The target is a putative GTPase from Micromonosporaceae.

Target sequence: MPLIRVVVLVGLFSAKVRDYQEQLDALERQVQALGIQVHGRFVQRRGISAGGVRLLTSPLSRRFLLGPGKLEQVVAACEAGNVDAVVFINELTTHQARSLTIRLGRPALTRADVIRSASGRLC

Starting nanobody, numbered sequentially along the chain: EVQLVESGGGLVQPGGSLTLSCAASGFTISDYDLAWYRQAPGKKRELVAYIDVDGRTNYMKSVKGRFTISRDNAKNSVYLQMNSLRAEDTAVYYCAANSYKGGDTYWGQGTLVTVSS

A model of the two together, with the target as the first chain:
């Protein structure tokens, strides 16, 4: 794993989660304590589709976690900031992590991955 | 009839300033992340600045410190203050609104900014 200097933070939250800012603030502090710069933060909230409320429990994307517009925005931000990795507050399935890494062109990591890298480097 | 309409583009000398405005109609921006993108001829569209629903901002490296994005939910508008303009800032500027509902992105038609002597 290359050295991580600059990251973007990303979170997908249910619309019912009110403390998402505090959760991202805590992640940002953890990342900064490791000497890593945060270029930006992006949030997507699960919302009601035009078809009603029955889809609130569905993932926005099983492959990418995020909806396509937000993912495009994160990709654009990573290019604009020469970002080394994207750190997700969400757990990622193996499929999501792999798919996001390909789409982003850089590692898609979780909080646990970043904290583990503080004892040496990301594995 | 959802619309984003940009205004404020024009011809300006290097070192000058412009304020771009983007007015939304047919929806309210309060639940949307807002952004300005730009596209120069023959180049990819690139993210210039972004402001989320909570007011947090991100800027591309080359404009940080010169450009300021802001939102006014009461006026249903987003703005880009561009200072210390350079020839490389010449592009069509688009505003965009991104919602968590269904992943839709709304785009404006663009406003031309030309920075030339």
């Amino acid at each position: 794993m290359p050295l991580i200097r600059v990251v973007v933070l990303v979170g997908l939250f249910s619309a019912k989660v009110r403390d998402y800012q505090e959760q991202l603030d805590a992640l940002e502090r953890q990342v900064q304590a490791l000497g890593i710069q945060v270029h930006g933060r992006f949030v997507q909230r699960r919302g009601i589709s035009a078809g009603g409320v029955r889809l609130l429990t569905s993932p926005l994307s099983r492959r990418f976690l995020l909806g396509p517009g937000k993912l495009e925005q994160v990709v654009a931000a990573c290019e604009a900031g020469n970002v080394d990795a994207v750190v997700f507050i969400n757990e990622l399935t193996t499929h999501q992590a792999r798919s996001l890494t390909i789409r982003l062109g850089r590692p898609a990591l979780t909080r646990a991955d970043v904290i583990r890298s503080a004892s040496g480097r990301l594995c | 009839e959802v619309q984003l309409v940009e205004s404020g583009g024009g011809l300006v000398q290097p070192g000058g300033s412009l304020t771009l405005s983007c007015a939304a109609s047919g929806f309210t921006i309060s639940d949307y992340d807002l952004a300005w993108y730009r596209q120069a001829p023959g180049k990819k569209r690139e993210l210039v600045a972004y402001i989320d629903v909570d007011g947090r901002t991100n800027y591309m490296k080359s404009v940080k410190g010169r450009f300021t994005i802001s939102r006014d939910n009461a006026k249903n508008s987003v703005y880009l203050q561009m200072n210390s303009l350079r020839a490389e800032d010449t592009a069509v500027y688009y505003c965009a609104a991104n919602s968590y509902k269904g992943g839709d992105t709304y785009w404006g038609q663009g406003t031309l900014v030309t920075v030339s002597s």

Every structure here was computed, and every binding outcome is a prediction drawn from the modelled interface rather than a measurement.

## Mutant 1: Asn98

Changing asparagine 98 to aspartate in the binder's CDR3 was predicted to weaken binding. The asparagine had only grazed the target's Gly69 and Lys70. A carboxylate near a lysine might look attractive, but the mutant could not be placed reliably on the target, and those light contacts did not explain the loss.

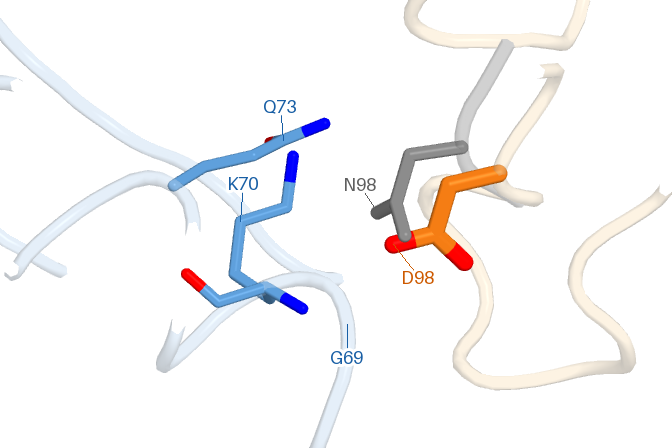
Asparagine 98 to aspartate, with the old side chain in gray, the new one in orange and the target's Gly69, Lys70 and Gln73 in blue. Each close-up shows one of several predicted models, with close polar atoms joined by dashes; some don't hold up in repeat predictions, and the text doesn't count them.

## Mutant 2: Asn98

The opposite charge, asparagine 98 to arginine, also came out behind the starting design in the prediction. Its binding geometry was uncertain. With both charges disfavored, repulsion from the target's Lys70 was unlikely to be the whole story.

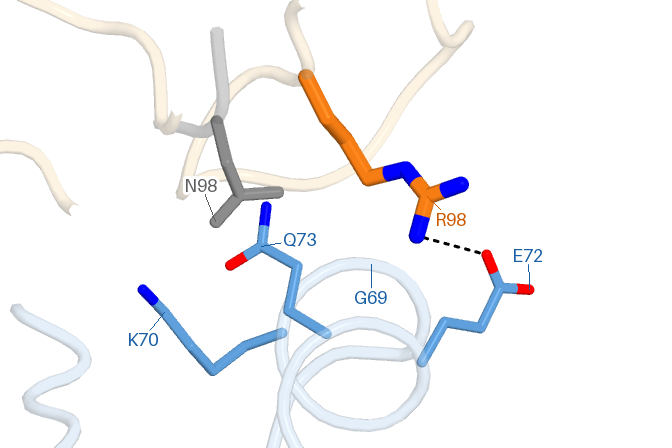
Asparagine 98 to arginine, beside target residues Gly69, Lys70, Glu72 and Gln73.

## Mutant 3: Asp33

After changing aspartate 33 to lysine in CDR1, predicted binding was weaker. The aspartate had formed a salt bridge with the target's Lys70. No dependable model of the new contacts emerged, but a longer, positive side chain would plausibly crowd and repel that lysine.

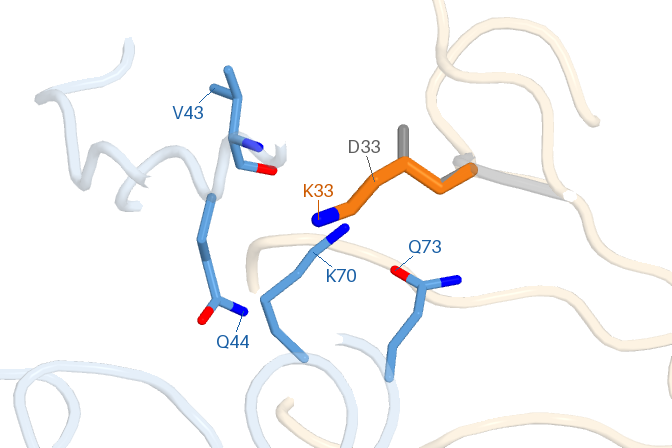
Aspartate 33 to lysine, laid onto the earlier pose near the target's Val43, Gln44, Lys70 and Gln73.

## Mutant 4: Asn58

In CDR2, asparagine 58 to aspartate was predicted to weaken binding. The asparagine had hydrogen-bonded to the backbone of the target's His39. Aspartate has nearly the same shape but lacks the amide's hydrogen bond donor, which may have mattered, although the mutant's placement was too doubtful to tell.

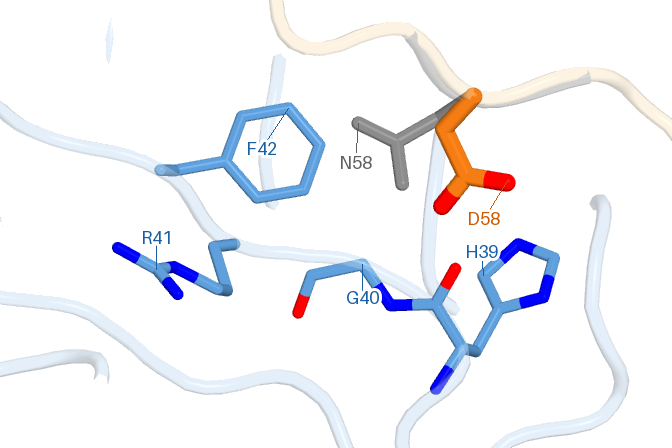
Asparagine 58 to aspartate, overlaid on the earlier pose beside target residues His39 through Phe42.

## Mutant 5: Asn98

Asparagine 98 to alanine fell behind the starting design in the prediction, and its position on the target was unresolved. Trimming this side chain, like charging it, had been disfavored. That suggested the neutral amide suited the site, despite its faint contact with the target's Gly69 and Lys70.

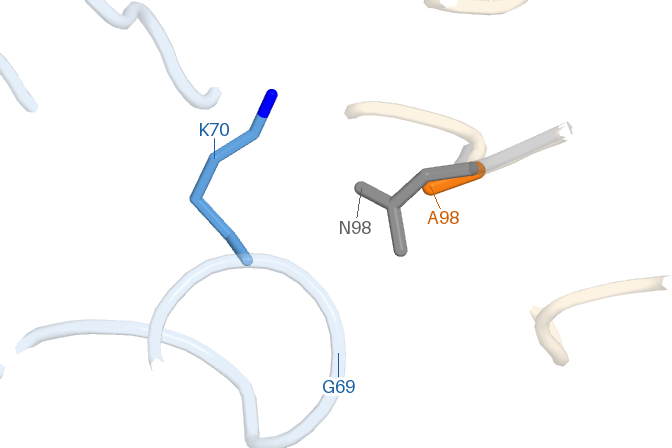
Asparagine 98 to alanine, set on the earlier pose with the target's Gly69 and Lys70.

## Mutant 6: Asp33 and Asp54

Aspartate 33 to asparagine, together with aspartate 54 to asparagine, left predicted binding about the same, so the starting design was kept. Binder Asp33 had paired with the target's Lys70, while Asp54 in CDR2 had hydrogen-bonded to the target's Tyr20 and Gln21. Similarly sized amides might preserve polar contacts without the charges, but the model was too uncertain to show this.

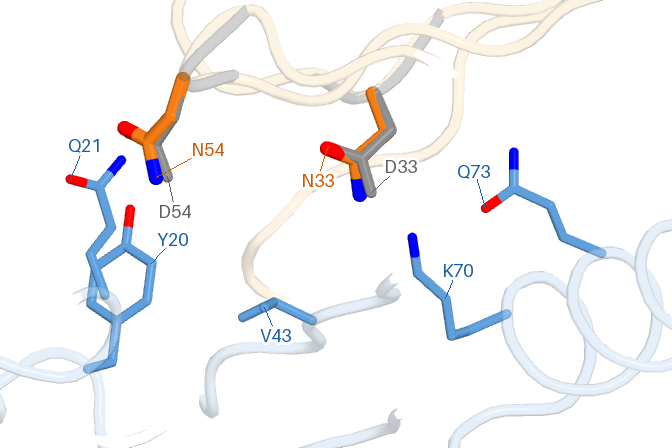
Aspartates 33 and 54 to asparagine, superimposed on the earlier pose near the target's Tyr20, Gln21 and Lys70.

## Mutant 7: Ser99 and Thr105

Two CDR3 changes, serine 99 to threonine and threonine 105 to alanine, gave weaker predicted binding. The original residues had merely brushed the target's Gln44 and Gly69, respectively. These contacts offered no clear explanation, the mutant had no trustworthy placement, and neither change could be blamed individually.

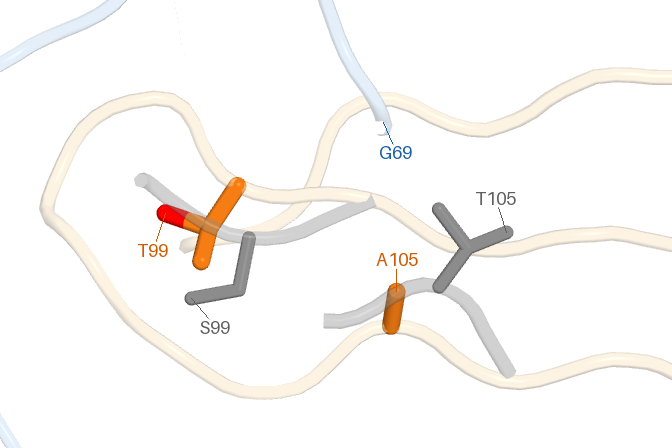
Serine 99 to threonine and threonine 105 to alanine, laid onto the earlier pose with the target's Gly69.

## Mutant 8: Tyr100

Tyrosine 100 to phenylalanine in CDR3 was predicted to strengthen binding, and this became the best design so far. The tyrosine had rested against the target's Arg45 and Arg46, whereas phenylalanine lay against Arg45. Elsewhere, binder Asn58 gained contact with target Phe42, and binder Lys101 with target Gly47. Removing the hydroxyl may have let the ring and the surrounding interface settle more comfortably.

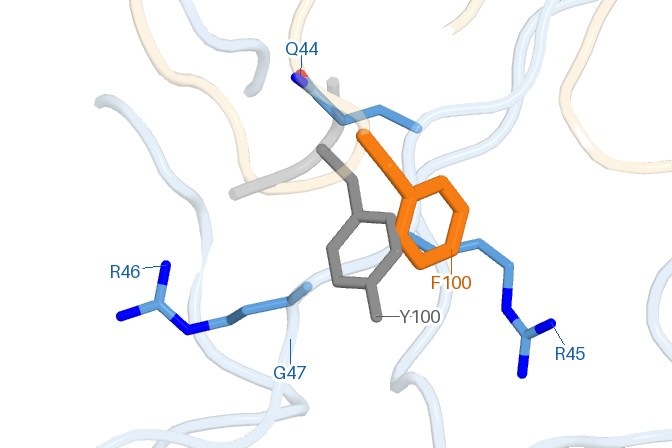
Tyrosine 100 to phenylalanine, beside the target's Gln44, Arg45, Arg46 and Gly47.

## Mutant 9: Asp33

On the Phe100 design, aspartate 33 to glutamate made predicted binding much weaker. Glutamate retained the charge for a salt bridge with the target's Lys70, yet no reliable complex emerged. The extra methylene probably put the carboxylate out of position, implying that reach mattered here.

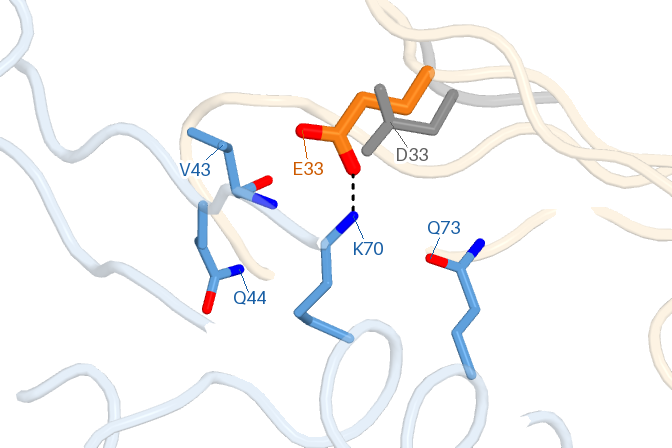
Aspartate 33 to glutamate, with target residues Val43, Gln44, Lys70 and Gln73.

## Mutant 10: Asp54 and Asn58

Aspartate 54 to threonine combined with asparagine 58 to histidine came out far behind in the prediction. In the best design so far, binder Asp54 hydrogen-bonded to target Tyr20, while binder Asn58 lay against the target's Gly40 and Phe42 and bonded to the backbone of its Arg41. A branched threonine or a bulkier histidine could have disrupted these polar contacts, but the mutant's own contacts were unresolved.

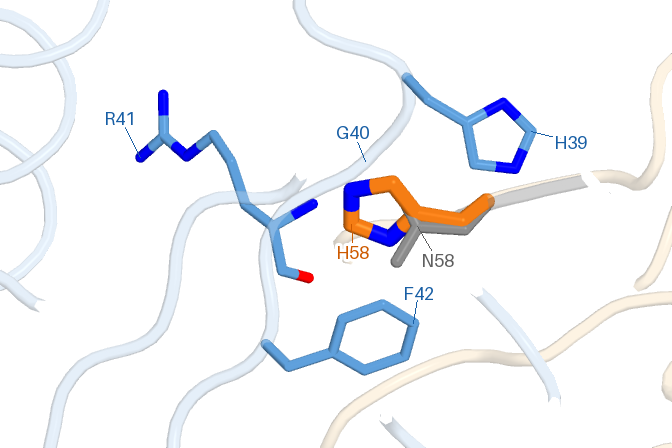
Asparagine 58 to histidine, overlaid on the earlier pose along target residues His39 through Phe42.

## Mutant 11: Asp33

Aspartate 33 to alanine was predicted to weaken binding greatly. The mutant could not be positioned with confidence, but a methyl group can offer the target's Lys70 neither a salt bridge nor a hydrogen bond. Together with the earlier changes, this pointed to a need for a polar side chain of aspartate's length.

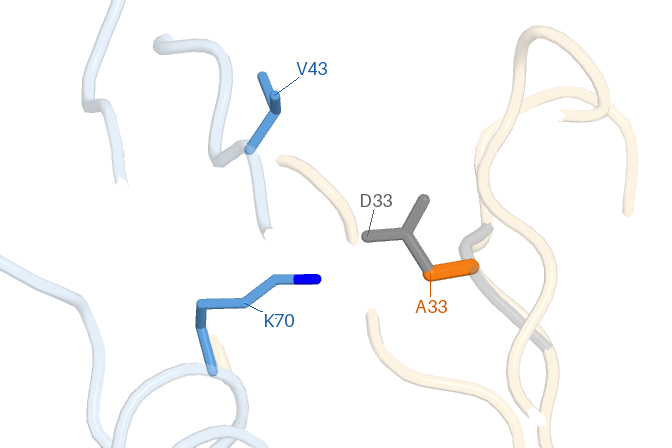
Aspartate 33 to alanine, set on the earlier pose beside the target's Val43 and Lys70.

## Mutant 12: Gly102

With glycine 102 to isoleucine, predicted binding became much weaker. This CDR3 glycine had made only glancing contact with the target's Gln44 and Pro68. A bulky, branched residue may have lacked room or restricted the loop's backbone, though there was no reliable structure to distinguish the two.

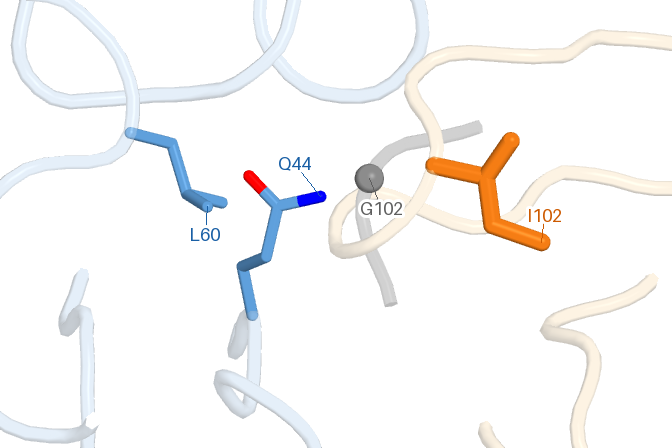
Glycine 102 to isoleucine, superimposed on the earlier pose with the target's Gln44 and Leu60.

## Mutant 13: Asp33 and Arg56

Pairing aspartate 33 to glutamate with arginine 56 to glutamate put the mutant far behind in the prediction, with its geometry uncertain. Arg56 in CDR2 had formed a salt bridge with the target's Glu28 while lying against the target's like-charged Arg41. Reversing its charge would forfeit that bridge, but glutamate at binder position 33 had already been very costly alone, so the effect at 56 could not be separated.

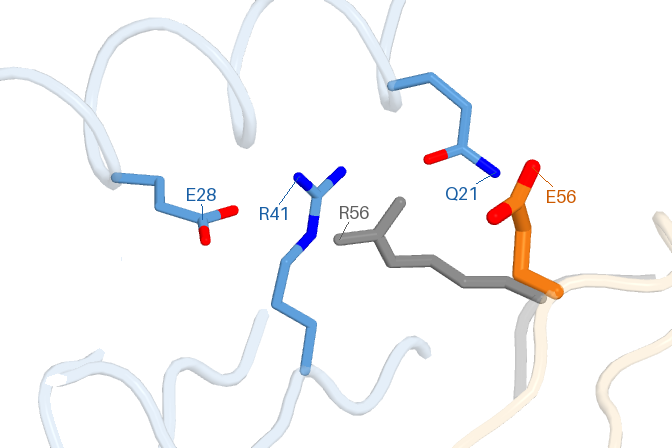
Arginine 56 to glutamate, laid onto the earlier pose near target residues Gln21, Glu28 and Arg41.

## Mutant 14: Tyr50 and Asp54

Tyrosine 50 to leucine and aspartate 54 to proline, both in CDR2, together came out ahead in the prediction and were carried forward. Leucine kept the tyrosine's contacts with the target's Phe42 and Gln73 but lost its hydrogen bond to Lys70. Proline gave up the bond to target Tyr20 and scarcely reached Gln21.

The nanobody also shifted. Its Asn98 exchanged a hydrogen bond to target Gln73 for one to Lys70, its Asn58 moved from target Phe42 to His39, and its Lys101 left target Gly47. The new seating may have outweighed the lost bonds, but this comparison alone could credit neither change.

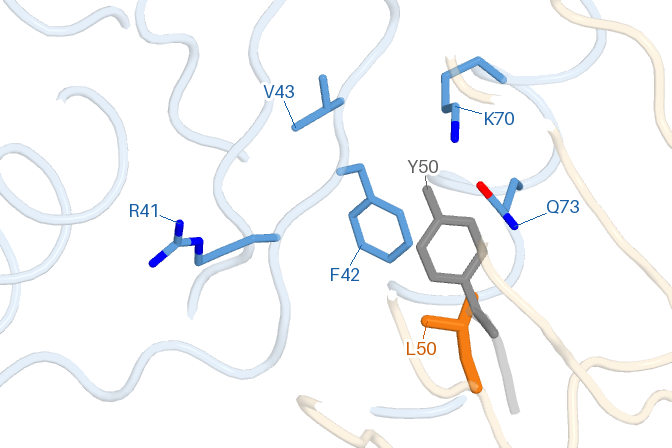
Tyrosine 50 to leucine, among the target's Arg41, Phe42, Val43, Lys70 and Gln73.

## Mutant 15: Asn98 and Phe100

Asparagine 98 to tyrosine with phenylalanine 100 to tyrosine was predicted to weaken binding sharply. In the shifted interface, binder Asn98 had bonded to the target's Lys70 and leaned on Gln73. Binder Phe100 had nestled against the target's Tyr20, Val43 and Arg45, with a main-chain hydrogen bond to Arg45. Added bulk at either site could have disturbed this fit, although the new arrangement was undetermined.

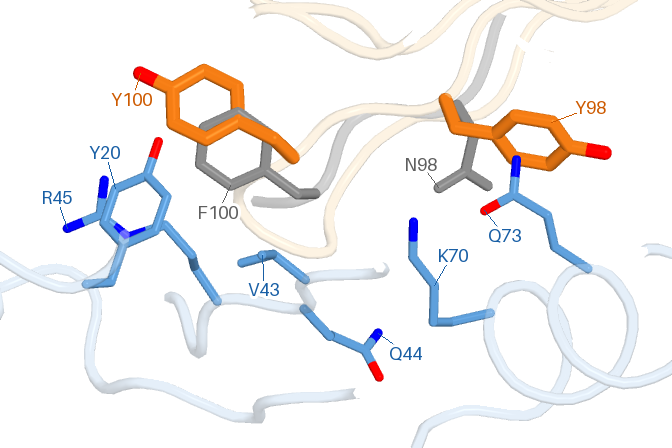
Asparagine 98 and phenylalanine 100 to tyrosine, overlaid on the earlier pose with the target's Tyr20, Val43, Arg45, Lys70 and Gln73.

## Mutant 16: Phe100

Phenylalanine 100 to arginine, made on the design carrying Leu50 and Pro54, gave much weaker predicted binding. It removed the ring that had fitted against the target's Tyr20, Val43 and Arg45. In this background the flexible, charged replacement apparently could not compensate, and no convincing placement was found.

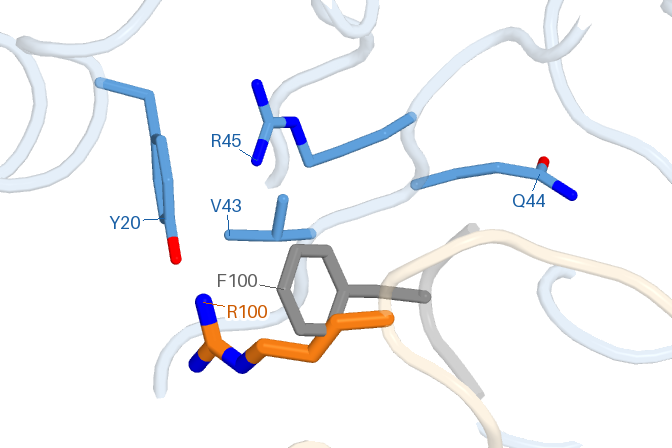
Phenylalanine 100 to arginine, set on the earlier pose beside the target's Tyr20, Val43, Gln44 and Arg45.

## Mutant 17: Pro54

Proline 54 to aspartate was predicted to strengthen binding and was kept. Where proline had only skimmed the target's Gln21, the restored aspartate sat against it and hydrogen-bonded to both Gln21 and Tyr20, which probably explained the gain. This design differed from mutant 8 only by Leu50, so the leucine appeared to have supplied the benefit in mutant 14 despite the proline.

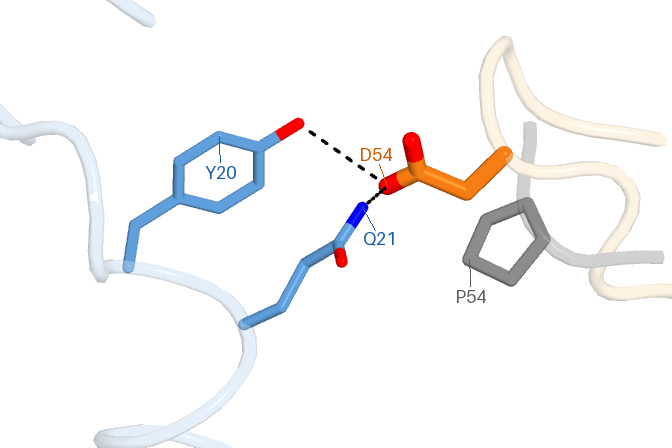
Proline 54 to aspartate, next to target residues Tyr20 and Gln21.

## Mutant 18: Phe100

Phenylalanine 100 to arginine, now made with binder Asp54 in place, came out ahead in the prediction and was retained. Arginine kept the contact with the target's Val43 and the main-chain bond to Arg45, and it hydrogen-bonded to Tyr20. Binder Asn98 also gained a hydrogen bond to target Gln73.

Only position 54 distinguished this design from mutant 16. Since the binder's Asp54 and Arg100 both reached target Tyr20, the aspartate may have organized that site or offset the arginine's positive charge.

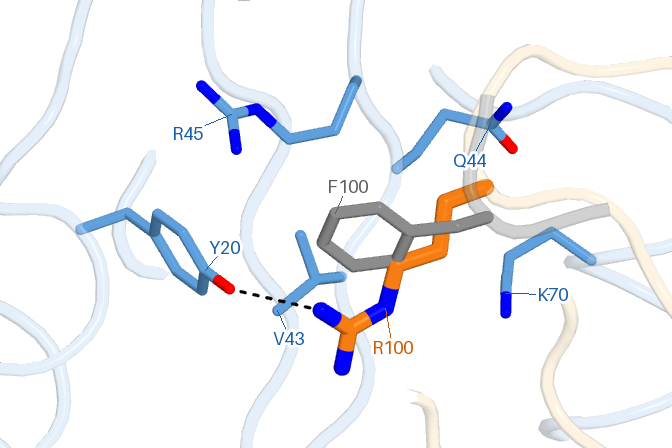
Phenylalanine 100 to arginine, among the target's Tyr20, Val43, Gln44, Arg45 and Lys70.

## The final design

Mutant 18 was the best overall, with far stronger predicted binding than the start and a confidently modelled interface. Its net changes were tyrosine 50 to leucine and tyrosine 100 to arginine.

Final sequence: EVQLVESGGGLVQPGGSLTLSCAASGFTISDYDLAWYRQAPGKKRELVALIDVDGRTNYMKSVKGRFTISRDNAKNSVYLQMNSLRAEDTAVYYCAANSRKGGDTYWGQGTLVTVSS

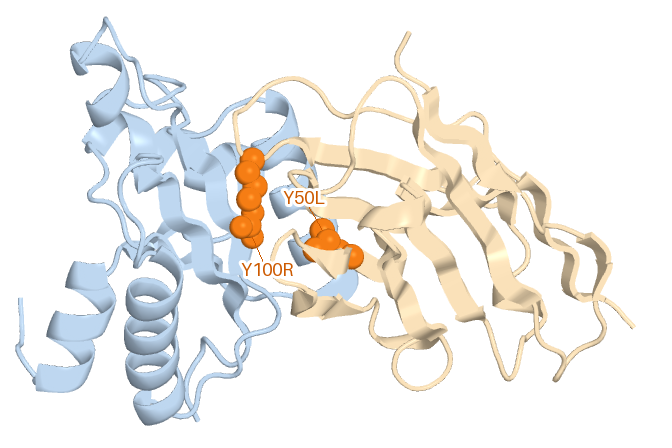
The whole final complex, with the target in pale blue, the binder in pale orange and the side chains that differ from the start as orange spheres.

## What this target wants from a binder

The predictions favored short polar side chains at several binder positions: aspartate at 33 for the target's Lys70, aspartate at 54 for its Tyr20 and Gln21, asparagine at 58 beside its His39, and asparagine at 98 for its Gln73 and the backbone of Gly69. They preferred leucine to tyrosine at 50, against target Phe42 and Gln73. At 100 they favored arginine when Asp54 was present, but phenylalanine when position 54 was proline.

The final model also retained the salt bridge from binder Arg56 to target Glu28. Framework residues Tyr37, Leu47, Met60 and Lys61 covered the target's helical patch of Ala76, Ala77, Ala80 and Gly81, though they were never varied.

The predictions argued against lengthening binder position 33 or cutting it to alanine, putting aspartate at 58, charging or trimming 98, and replacing Gly102 with a bulky residue such as isoleucine. Charge alone was a poor guide, because the favored side chain also depended on its reach and on the residues around it.